The binder covered a mixed surface on its target, a UspA domain-containing protein. Along one side, strands and loops offered hydrophobic side chains and exposed backbone. On the other, a helix presented two arginines and a histidine, and between them lay a loop bearing a glycine and an aspartate.

Target sequence: MSDAVSQPTVRRPHRPVIVGIVPGQPARVLREASHYARLHGASLLVAHVDVTRFVSYEDPDGYVHTAPINLDAIPGEALEAQLRDEASRSLSGVDVAWQLEMLAGDPALAMKDLAERTDARLIVVGTRKRGIGDSIREFFTGSVAARLAHRQPRPILVVPTGEPVKDDEDPWRERRSWPEEL

Starting minibinder, 93 residues: SKILNIFRLVLAHLKREIKNVGNEKVRKKIFKMLDDARKSEGKEMEKLIEEVIKEAKKAIKEMDPEKDFDDIGLLKFIILLLRLLLKQVKKNN

A model of the two together, with the target as the first chain:
């Protein structure tokens, strides 16, 4: 029996807004995605791609079975519960139909596949904060939006999640120290 | 064994993923190396996985970040999975 996330044969949301999330992501990403879902009269499909799991097979009913590569990793059910709780809190009081979709594999390819299967209107991704891990995380986090734009035609909305870079070389600051005679 | 079958399933999955790499020489070489690793076991599998990681890193180093960003992304994902797999293979050996 697979220990992967299984889904029954179920009717998918029609033309949703898809938003990619990770654990601990700022609520802003989901709230912005929900705004655009409401503008389109569409539901919101909240997706997480677990890069530490792989798709082991897809059965005839459309169920996708995944398995963990790292046997010491957090069980998939615990991660799903955490993400569902975070999404519920982020979307609290927002009038949008939403559901959580747990995916596995390469983030860009998994998100592309989901968007194709649902004929999504829009794909929403947040920017990354610095990774938890070492150089592999840094190598990995840089280009999901760019890779989606390269591989599929649907609009992509990138929601910034960090503080904007300050302009340290603002020439207007020197005017604040001007002699009073000027 | 059951754990060996899991290792082979991961390597089979990576063989499918490498098919998405656009660079033909890289795709063909790494596909073959992954297949060799899948057919092996134990310490030989460990060694072959390390060689795949080394070859994938070499390929990334030779690529143009602006033109080859998608291939680089795919190879980085493959390296991530291989490192996780290698950890489990080492624990099992």
């Amino acid at each position: 029996m697979s220990d992967a996330v299984s889904q029954p044969t179920v009717r998918r949301p029609h033309r949703p807004v898809i938003v990619g999330i990770v654990p601990g992501q700022p609520a802003r990403v989901l709230r912005e995605a929900s705004h655009y879902a409401r503008l389109h009269g569409a539901s919101l499909l909240v997706a997480h791609v677990d890069v530490t799991r792989f798709v082991s097979y897809e059965d005839p009913d459309g169920y996708v079975h995944t398995a963990p590569i790292n046997l010491d990793a957090i069980p998939g059910e615990a991660l799903e519960a955490q993400l569902r709780d975070e999404a519920s809190r982020s979307l609290s009081g927002v009038d949008v139909a939403w559901q959580l979709e747990m995916l596995a594999g390469d983030p860009a390819l998994a998100m592309k596949d989901l968007a194709e299967r649902t004929d999504a209107r829009l794909i929403v991704v947040g920017t990354r904060k610095r990774g938890i891990g070492d150089s592999i995380r840094e190598f990995f986090t840089g280009s999901v939006a760019a890779r989606l734009a390269h591989r599929q035609p649907r609009p992509i909305l990138v929601v910034p999640t960090g503080e904007p870079v300050k302009d340290d070389e603002d020439p207007w600051r020197e005017r604040r120290s001007w002699p009073e005679e000027l | 064994s059951k754990i060996l079958n899991i290792f082979r399933l991961v390597l089979a999955h990576l063989k499918r993923e490498i098919k998405n790499v656009g660079n033909e020489k890289v795709r063909k070489k790494i596909f073959k190396m992954l297949d060799d690793a899948r057919k092996s076991e134990g310490k030989e599998m460990e060694k072959l996985i390390e060689e795949v990681i080394k070859e994938a890193k070499k390929a990334i180093k030779e690529m143009d970040p602006e033109k080859d960003f998608d291939d680089i992304g795919l190879l980085k994902f493959i390296i991530l999975l291989l490192r996780l797999l290698l950890k489990q293979v080492k624990k099992n050996n």

The binder laid its first helix against target F54 and ran its fourth across the site, from target R147 and R151 to N70 and D72. All structures and outcomes described here were computed, and none was checked by experiment. Each round mutated the incumbent, the best design up to that point.

## Round 1: L74Y and L84V

Both mutations fell in helix 4, where L74 had packed against target L109 and R147, and L84 against target T52, I69 and N70. The variant underperformed the starting design in silico. Y74 added target D106, while V84 traded target T52 for I136. Binder N20, D70 and L80 also lost some packing, suggesting that added bulk at one position or lost bulk at the other unsettled the fit.

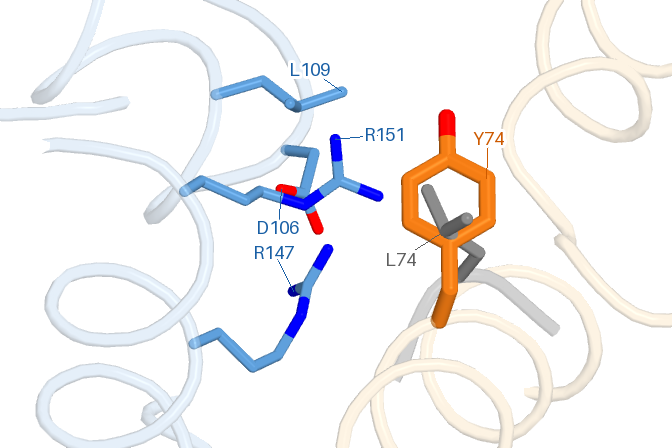
L74Y beside target D106, L109, R147 and R151, with the old side chain gray, the new one orange and target residues blue. In every panel, a dashed line is a polar contact in that particular model; only those that persist from model to model count as bonds in the text.

## Round 2: D70E and Q88Y

Binder D70 had formed salt bridges with target R147 and R151, while Q88 hydrogen-bonded to target N70 and lay against L71. The pair of mutations was predicted to weaken binding severely. The binder could not be placed reliably on the target, so no contacts explained the result or showed which mutation was responsible.

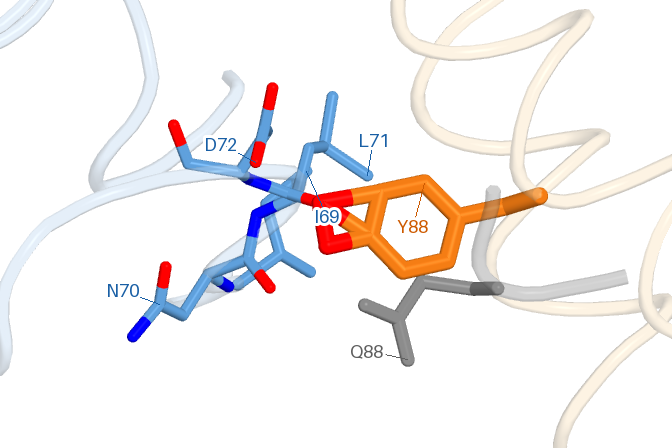
Q88Y with target I69, N70, L71 and D72.

## Round 3: L74Q and L84W

A polar side chain replaced the binder leucine on target L109 and R147, and a large aromatic replaced the one on target T52, I69 and N70. This variant was predicted to bind more weakly. Q74 only grazed its neighbors, and W84 shifted to target L71 and I136. The loss of either leucine's original packing could account for the decline.

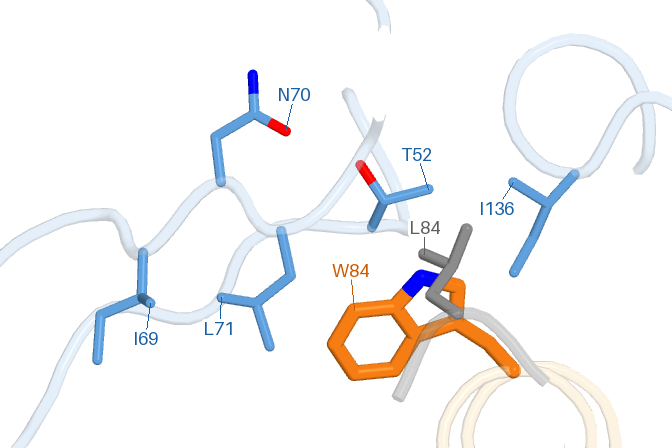
L84W among target T52, I69, N70, L71 and I136.

## Round 4: F77Y and Q88E

Binder F77, which rested on target V51, G105 and D106, gained a hydroxyl, and Q88, beside target N70 and L71, became an acid. The combination was predicted to strengthen binding greatly and became the incumbent. Y77 kept the same partners, E88 packed against target I69 and N70, and binder H13, L74 and L80 picked up contacts. Tyrosine may have suited a partly polar patch, although neither mutation could be credited alone.

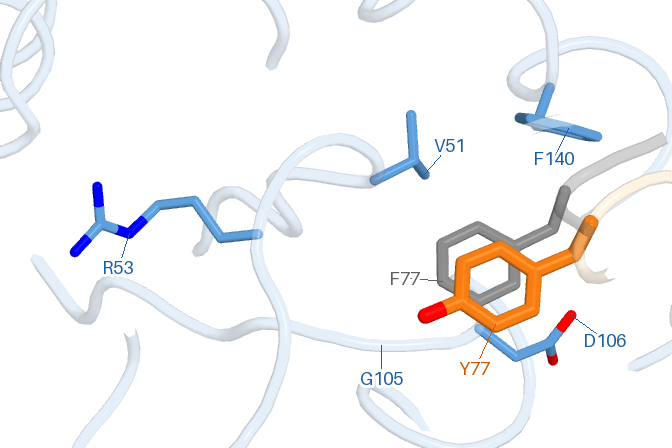
F77Y amid target V51, R53, G105, D106 and F140.

## Round 5: Y77V and L81F

This round moved an aromatic ring one turn along helix 4. Binder Y77 had covered target V51, G105 and D106, and L81 had touched target I69. The exchange was expected to hurt. V77 retained only target D106, whereas F81 spread across target V51, R53, F54 and I69. A ring at binder position 81 apparently could not stand in for one at 77.

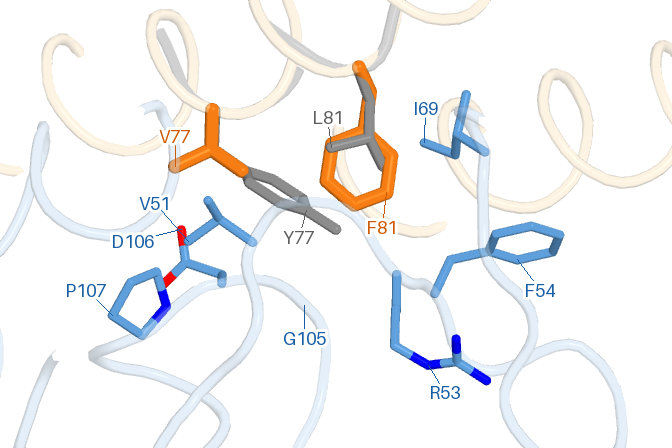
L81F and Y77V with target V51, R53, F54, I69, G105, D106 and P107.

## Round 6: I6H and G22E

Binder I6, in helix 1, had merely brushed target F54, and the binder's loop residue G22 had no lasting contact. The variant outperformed the incumbent in silico and replaced it. H6 packed against target F54 and L71 and hydrogen-bonded to the backbone of P68 and I69, while E22 packed and hydrogen-bonded with target H150. Either or both may have helped by anchoring the edges of the interface.

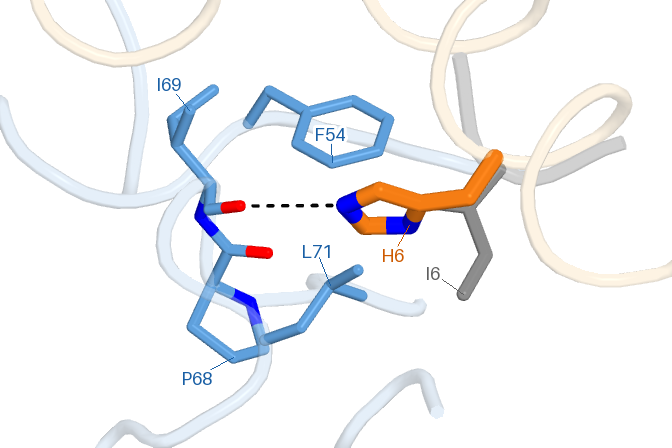
I6H beside target F54, P68, I69 and L71.

## Round 7: F7I and D70E

Binder F7 had made glancing contact with target L71, and D70 had paired with target R147 and R151. Predicted binding was essentially unchanged, so the incumbent stayed. I7 had no steady partner, but E70 preserved the salt bridges. The arginines seemed to accept either acid, casting suspicion on Q88Y in round 2, although the surrounding sequence had since changed.

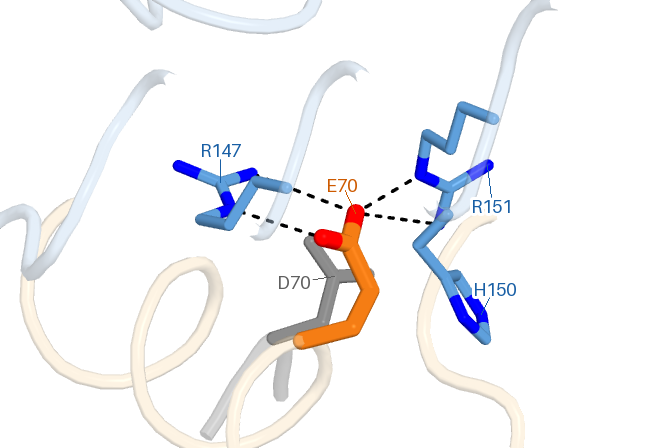
D70E facing target R147, H150 and R151.

## Round 8: G73Y and Y77R

Binder G73 had scarcely reached target D106 and R147, while Y77 lay on target G105 and D106. Together the mutations were predicted to destabilize the complex sharply. Y73 and R77 hydrogen-bonded to the backbone of target F140 and V51, respectively, but binder H6, E22 and D70 lost packing. Bulk in place of glycine, or removal of the ring at 77, may have shifted the binder.

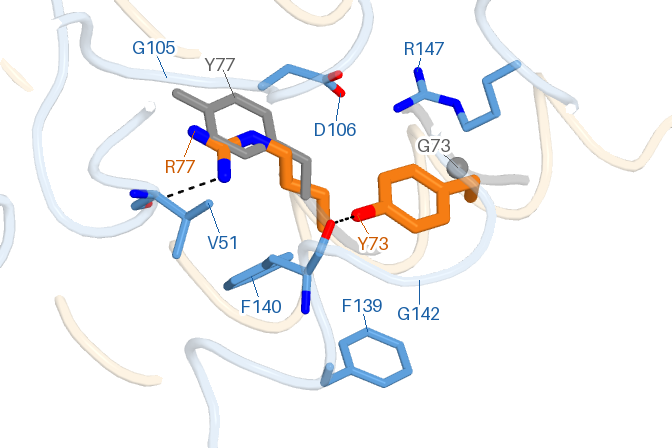
Y77R and G73Y among target V51, G105, D106, F139, F140, G142 and R147.

## Round 9: D70L and Y77F

Binder D70 gave up the charge that engaged target R147 and R151, and Y77, over target G105 and D106, gave up its hydroxyl. In silico, the variant underperformed by a wide margin. F77 remained well packed, and L70 still touched target R147 and H150, but the salt bridges vanished. Leaving the arginines without a countercharge was probably a major cost.

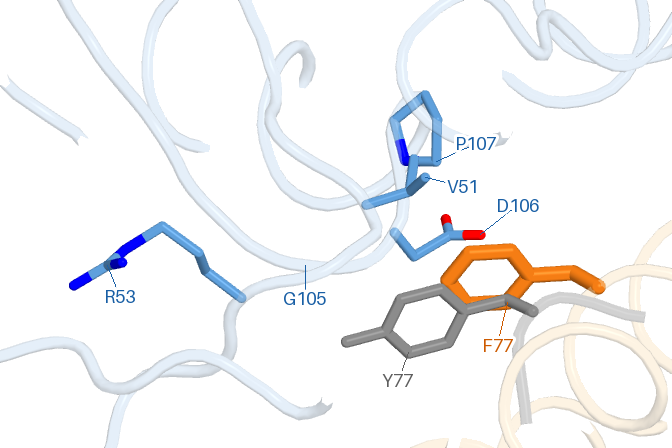
Y77F near target V51, R53, G105, D106 and P107.

## Round 10: Y77F and E88D

The binder ring on target G105 and D106 again lost its hydroxyl, and E88, which touched target N70 and hydrogen-bonded to the L71 backbone, was shortened. Weaker binding was predicted. F77 covered target V51, G105 and D106, while D88 kept the backbone bond but sat close to target D72. Charge repulsion, the missing hydroxyl or both could have been responsible.

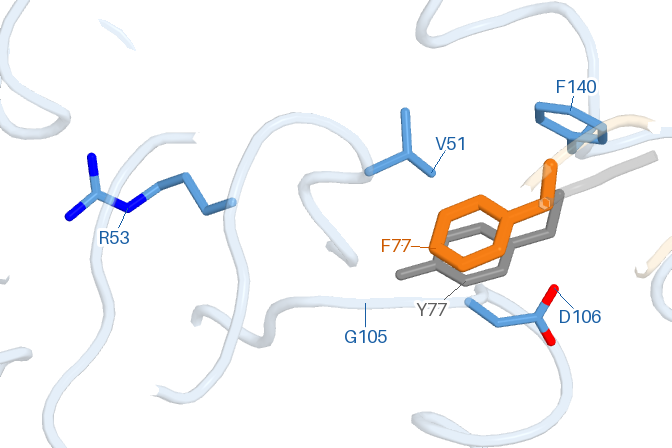
Y77F near target V51, R53, G105, D106 and F140.

## Round 11: F69N and R83N

Asparagine replaced binder F69, which lay across target A146, R147 and H150, and binder R83, which touched target L182. These mutations were predicted to destabilize the complex. N69 reached only target T141, and N83 had no persistent partner. The short, polar side chains probably could not cover the surfaces that the larger ones had.

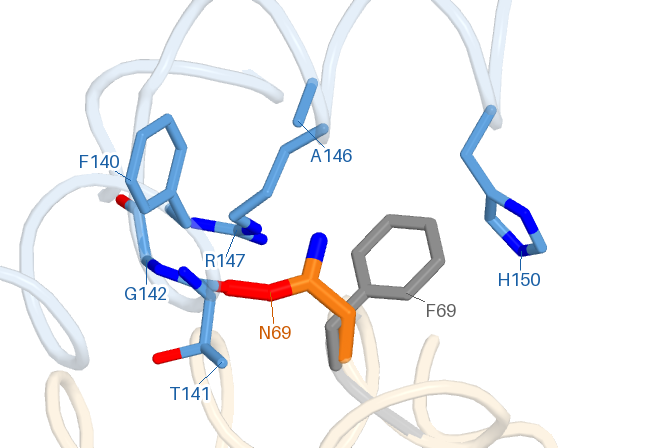
F69N with target F140, T141, G142, A146, R147 and H150.

## Round 12: F7H and D70G

Binder F7 had only skimmed target L71, whereas D70 had engaged target R147, H150 and R151. The variant was predicted to bind more weakly. H7 made no stable contact, and G70 hardly reached target R147. Since binder position 7 had tolerated a change earlier, the missing salt bridges were the likelier cause.

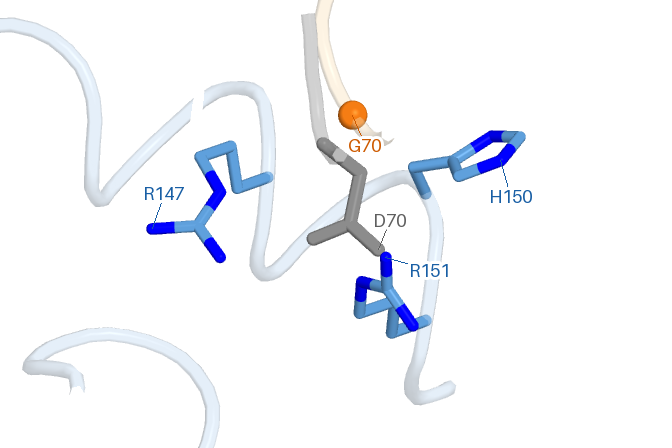
D70G opposite target R147, H150 and R151.

## Round 13: E17V and L81V

Valine replaced binder E17, in light contact with target D106 and L109, and binder L81, which packed against target I69. The variant was predicted to bind more tightly and became the incumbent. V17 grazed target L109, V81 kept target I69, and binder L84 and E88 gained hydrogen bonds to target N70. Removing an acid near target D106 may have eased repulsion, or the smaller V81 may have let helix 4 settle closer.

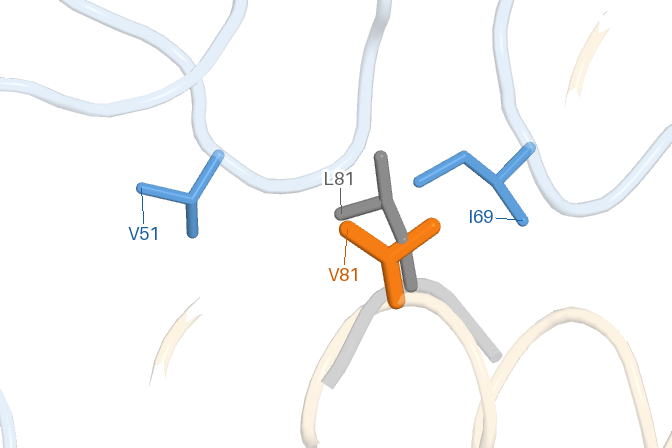
L81V beside target V51 and I69.

## Round 14: L9N and L80K

Two binder leucines became polar: L9, against target F54, and L80, against target V51, I136 and F139. The variant performed about as well in silico as the incumbent, which was retained. N9 still met target F54, K80 kept only target V51, and binder H6 added packing with target I69. The contacts did not clearly explain why the lost hydrophobic packing cost so little.

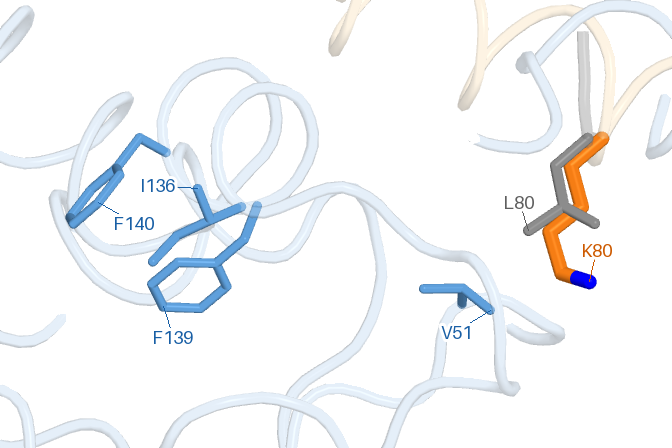
L80K among target V51, I136, F139 and F140.

## Round 15: K57E and L74I

Binder K57, in helix 3, had lightly touched target E180 and L182, while L74 rested on target L109 and R147. The mutations were expected neither to help nor to hurt, and were not kept. E57 had no steady contact and I74 only faint ones, while binder L80 gained target L182. Close packing at binder position 74 thus seemed dispensable here.

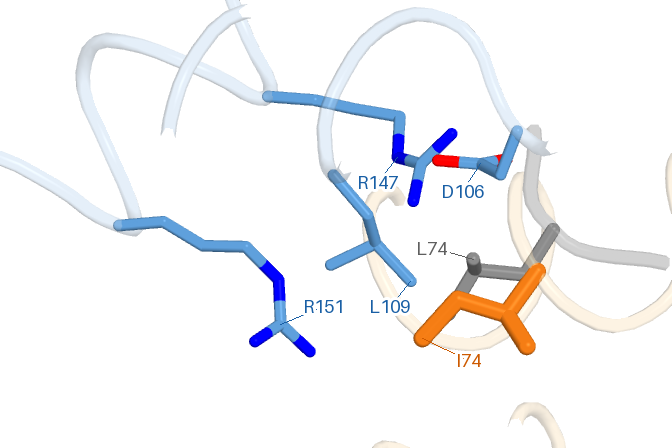
L74I with target D106, L109, R147 and R151.

## Round 16: K76H and Y77E

Binder K76 had leaned on target W178, and its neighbor Y77 on target V51, G105 and D106. Much weaker binding was predicted. H76 moved to target F140, and E77 hydrogen-bonded to the backbone of target D106 but abandoned V51 and G105. That bond probably could not repay losing the ring and placing an acid beside an aspartate.

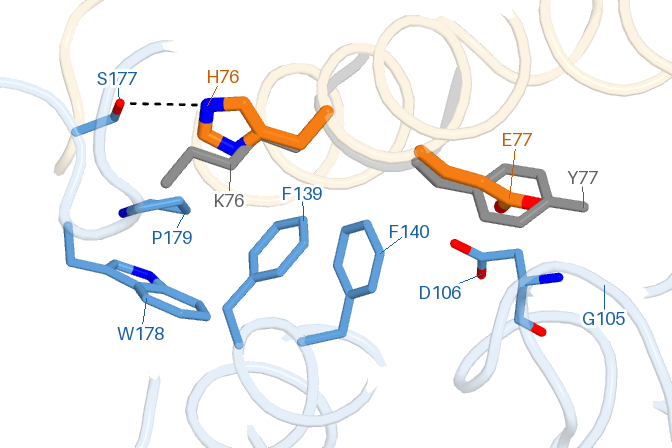
Y77E and K76H with target G105, D106, F139, F140, S177, W178 and P179.

## Round 17: K76T and Y77E

Glutamate again replaced the binder tyrosine on target V51, G105 and D106, this time with threonine replacing the lysine on target W178. The variant underperformed heavily in silico. T76 kept target W178 and added F139 and F140, but E77 still faced the like charge of target D106. A similar result with two different neighbors pointed to Y77E as the main liability.

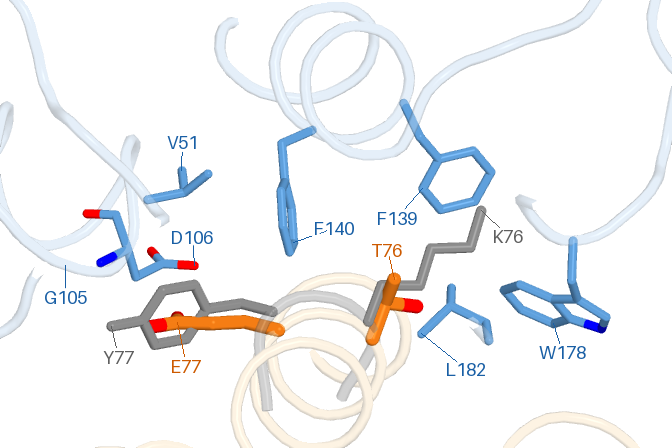
Y77E and K76T with target V51, G105, D106, F139, F140, W178 and L182.

## Round 18: K57E and Y77P

The charge of binder K57, at the fringe of target E180 and L182, was reversed, and proline replaced the binder ring over target V51, G105 and D106. The pair was expected to hurt greatly. E57 lacked a stable partner, P77 touched only target F140, and binder D70, L80 and L84 lost packing. With K57E tolerated in round 15, proline was the likely cause, removing the ring and perhaps distorting helix 4.

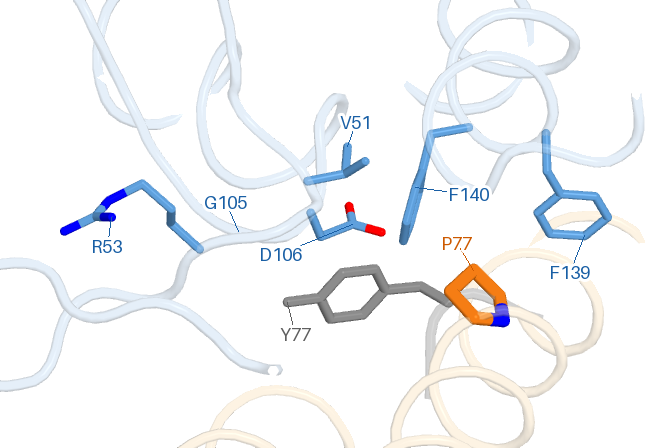
Y77P amid target V51, R53, G105, D106, F139 and F140.

## The best design and what the predictions favored

The round 13 variant finished best, carrying I6H, E17V, G22E, F77Y, L81V and Q88E. It was predicted to bind far more tightly than the starting design, with a confidently modelled interface.

Final sequence: SKILNHFRLVLAHLKRVIKNVENEKVRKKIFKMLDDARKSEGKEMEKLIEEVIKEAKKAIKEMDPEKDFDDIGLLKYIILVLRLLLKEVKKNN

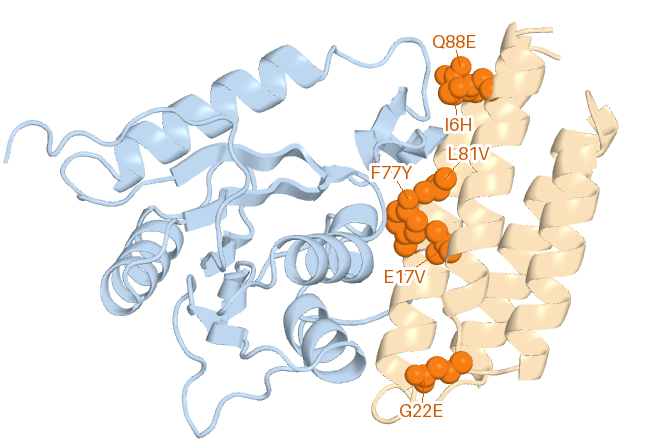
The final complex, with the target pale blue, the binder pale orange and side chains that differ from the start as orange spheres.

The predictions favored an aromatic ring at binder position 77, over target V51, G105 and D106. Tyrosine fared best, although it was never changed alone. They also favored aspartate or glutamate at binder position 70, facing target R147 and R151. With less certainty, they supported keeping binder F69 against the target helix and L84 against target T52, I69 and N70.

Around that core, the preferred binders offered hydrogen bonds from H6 to the target backbone, from E22 to target H150 and from E88 to target N70, with valines at binder positions 17 and 81. These features arrived in pairs, so their individual worth remained uncertain. Binder positions 7, 9, 57, 74 and 80 each tolerated at least one substitution.

The changes to avoid, by these predictions, were removing the binder's charge at 70 and replacing its ring at 77, particularly with glutamate, arginine or proline. Tyrosine at binder position 73 or 88 was also suspect. New contacts elsewhere did not rescue variants that gave up the ring or the salt bridges.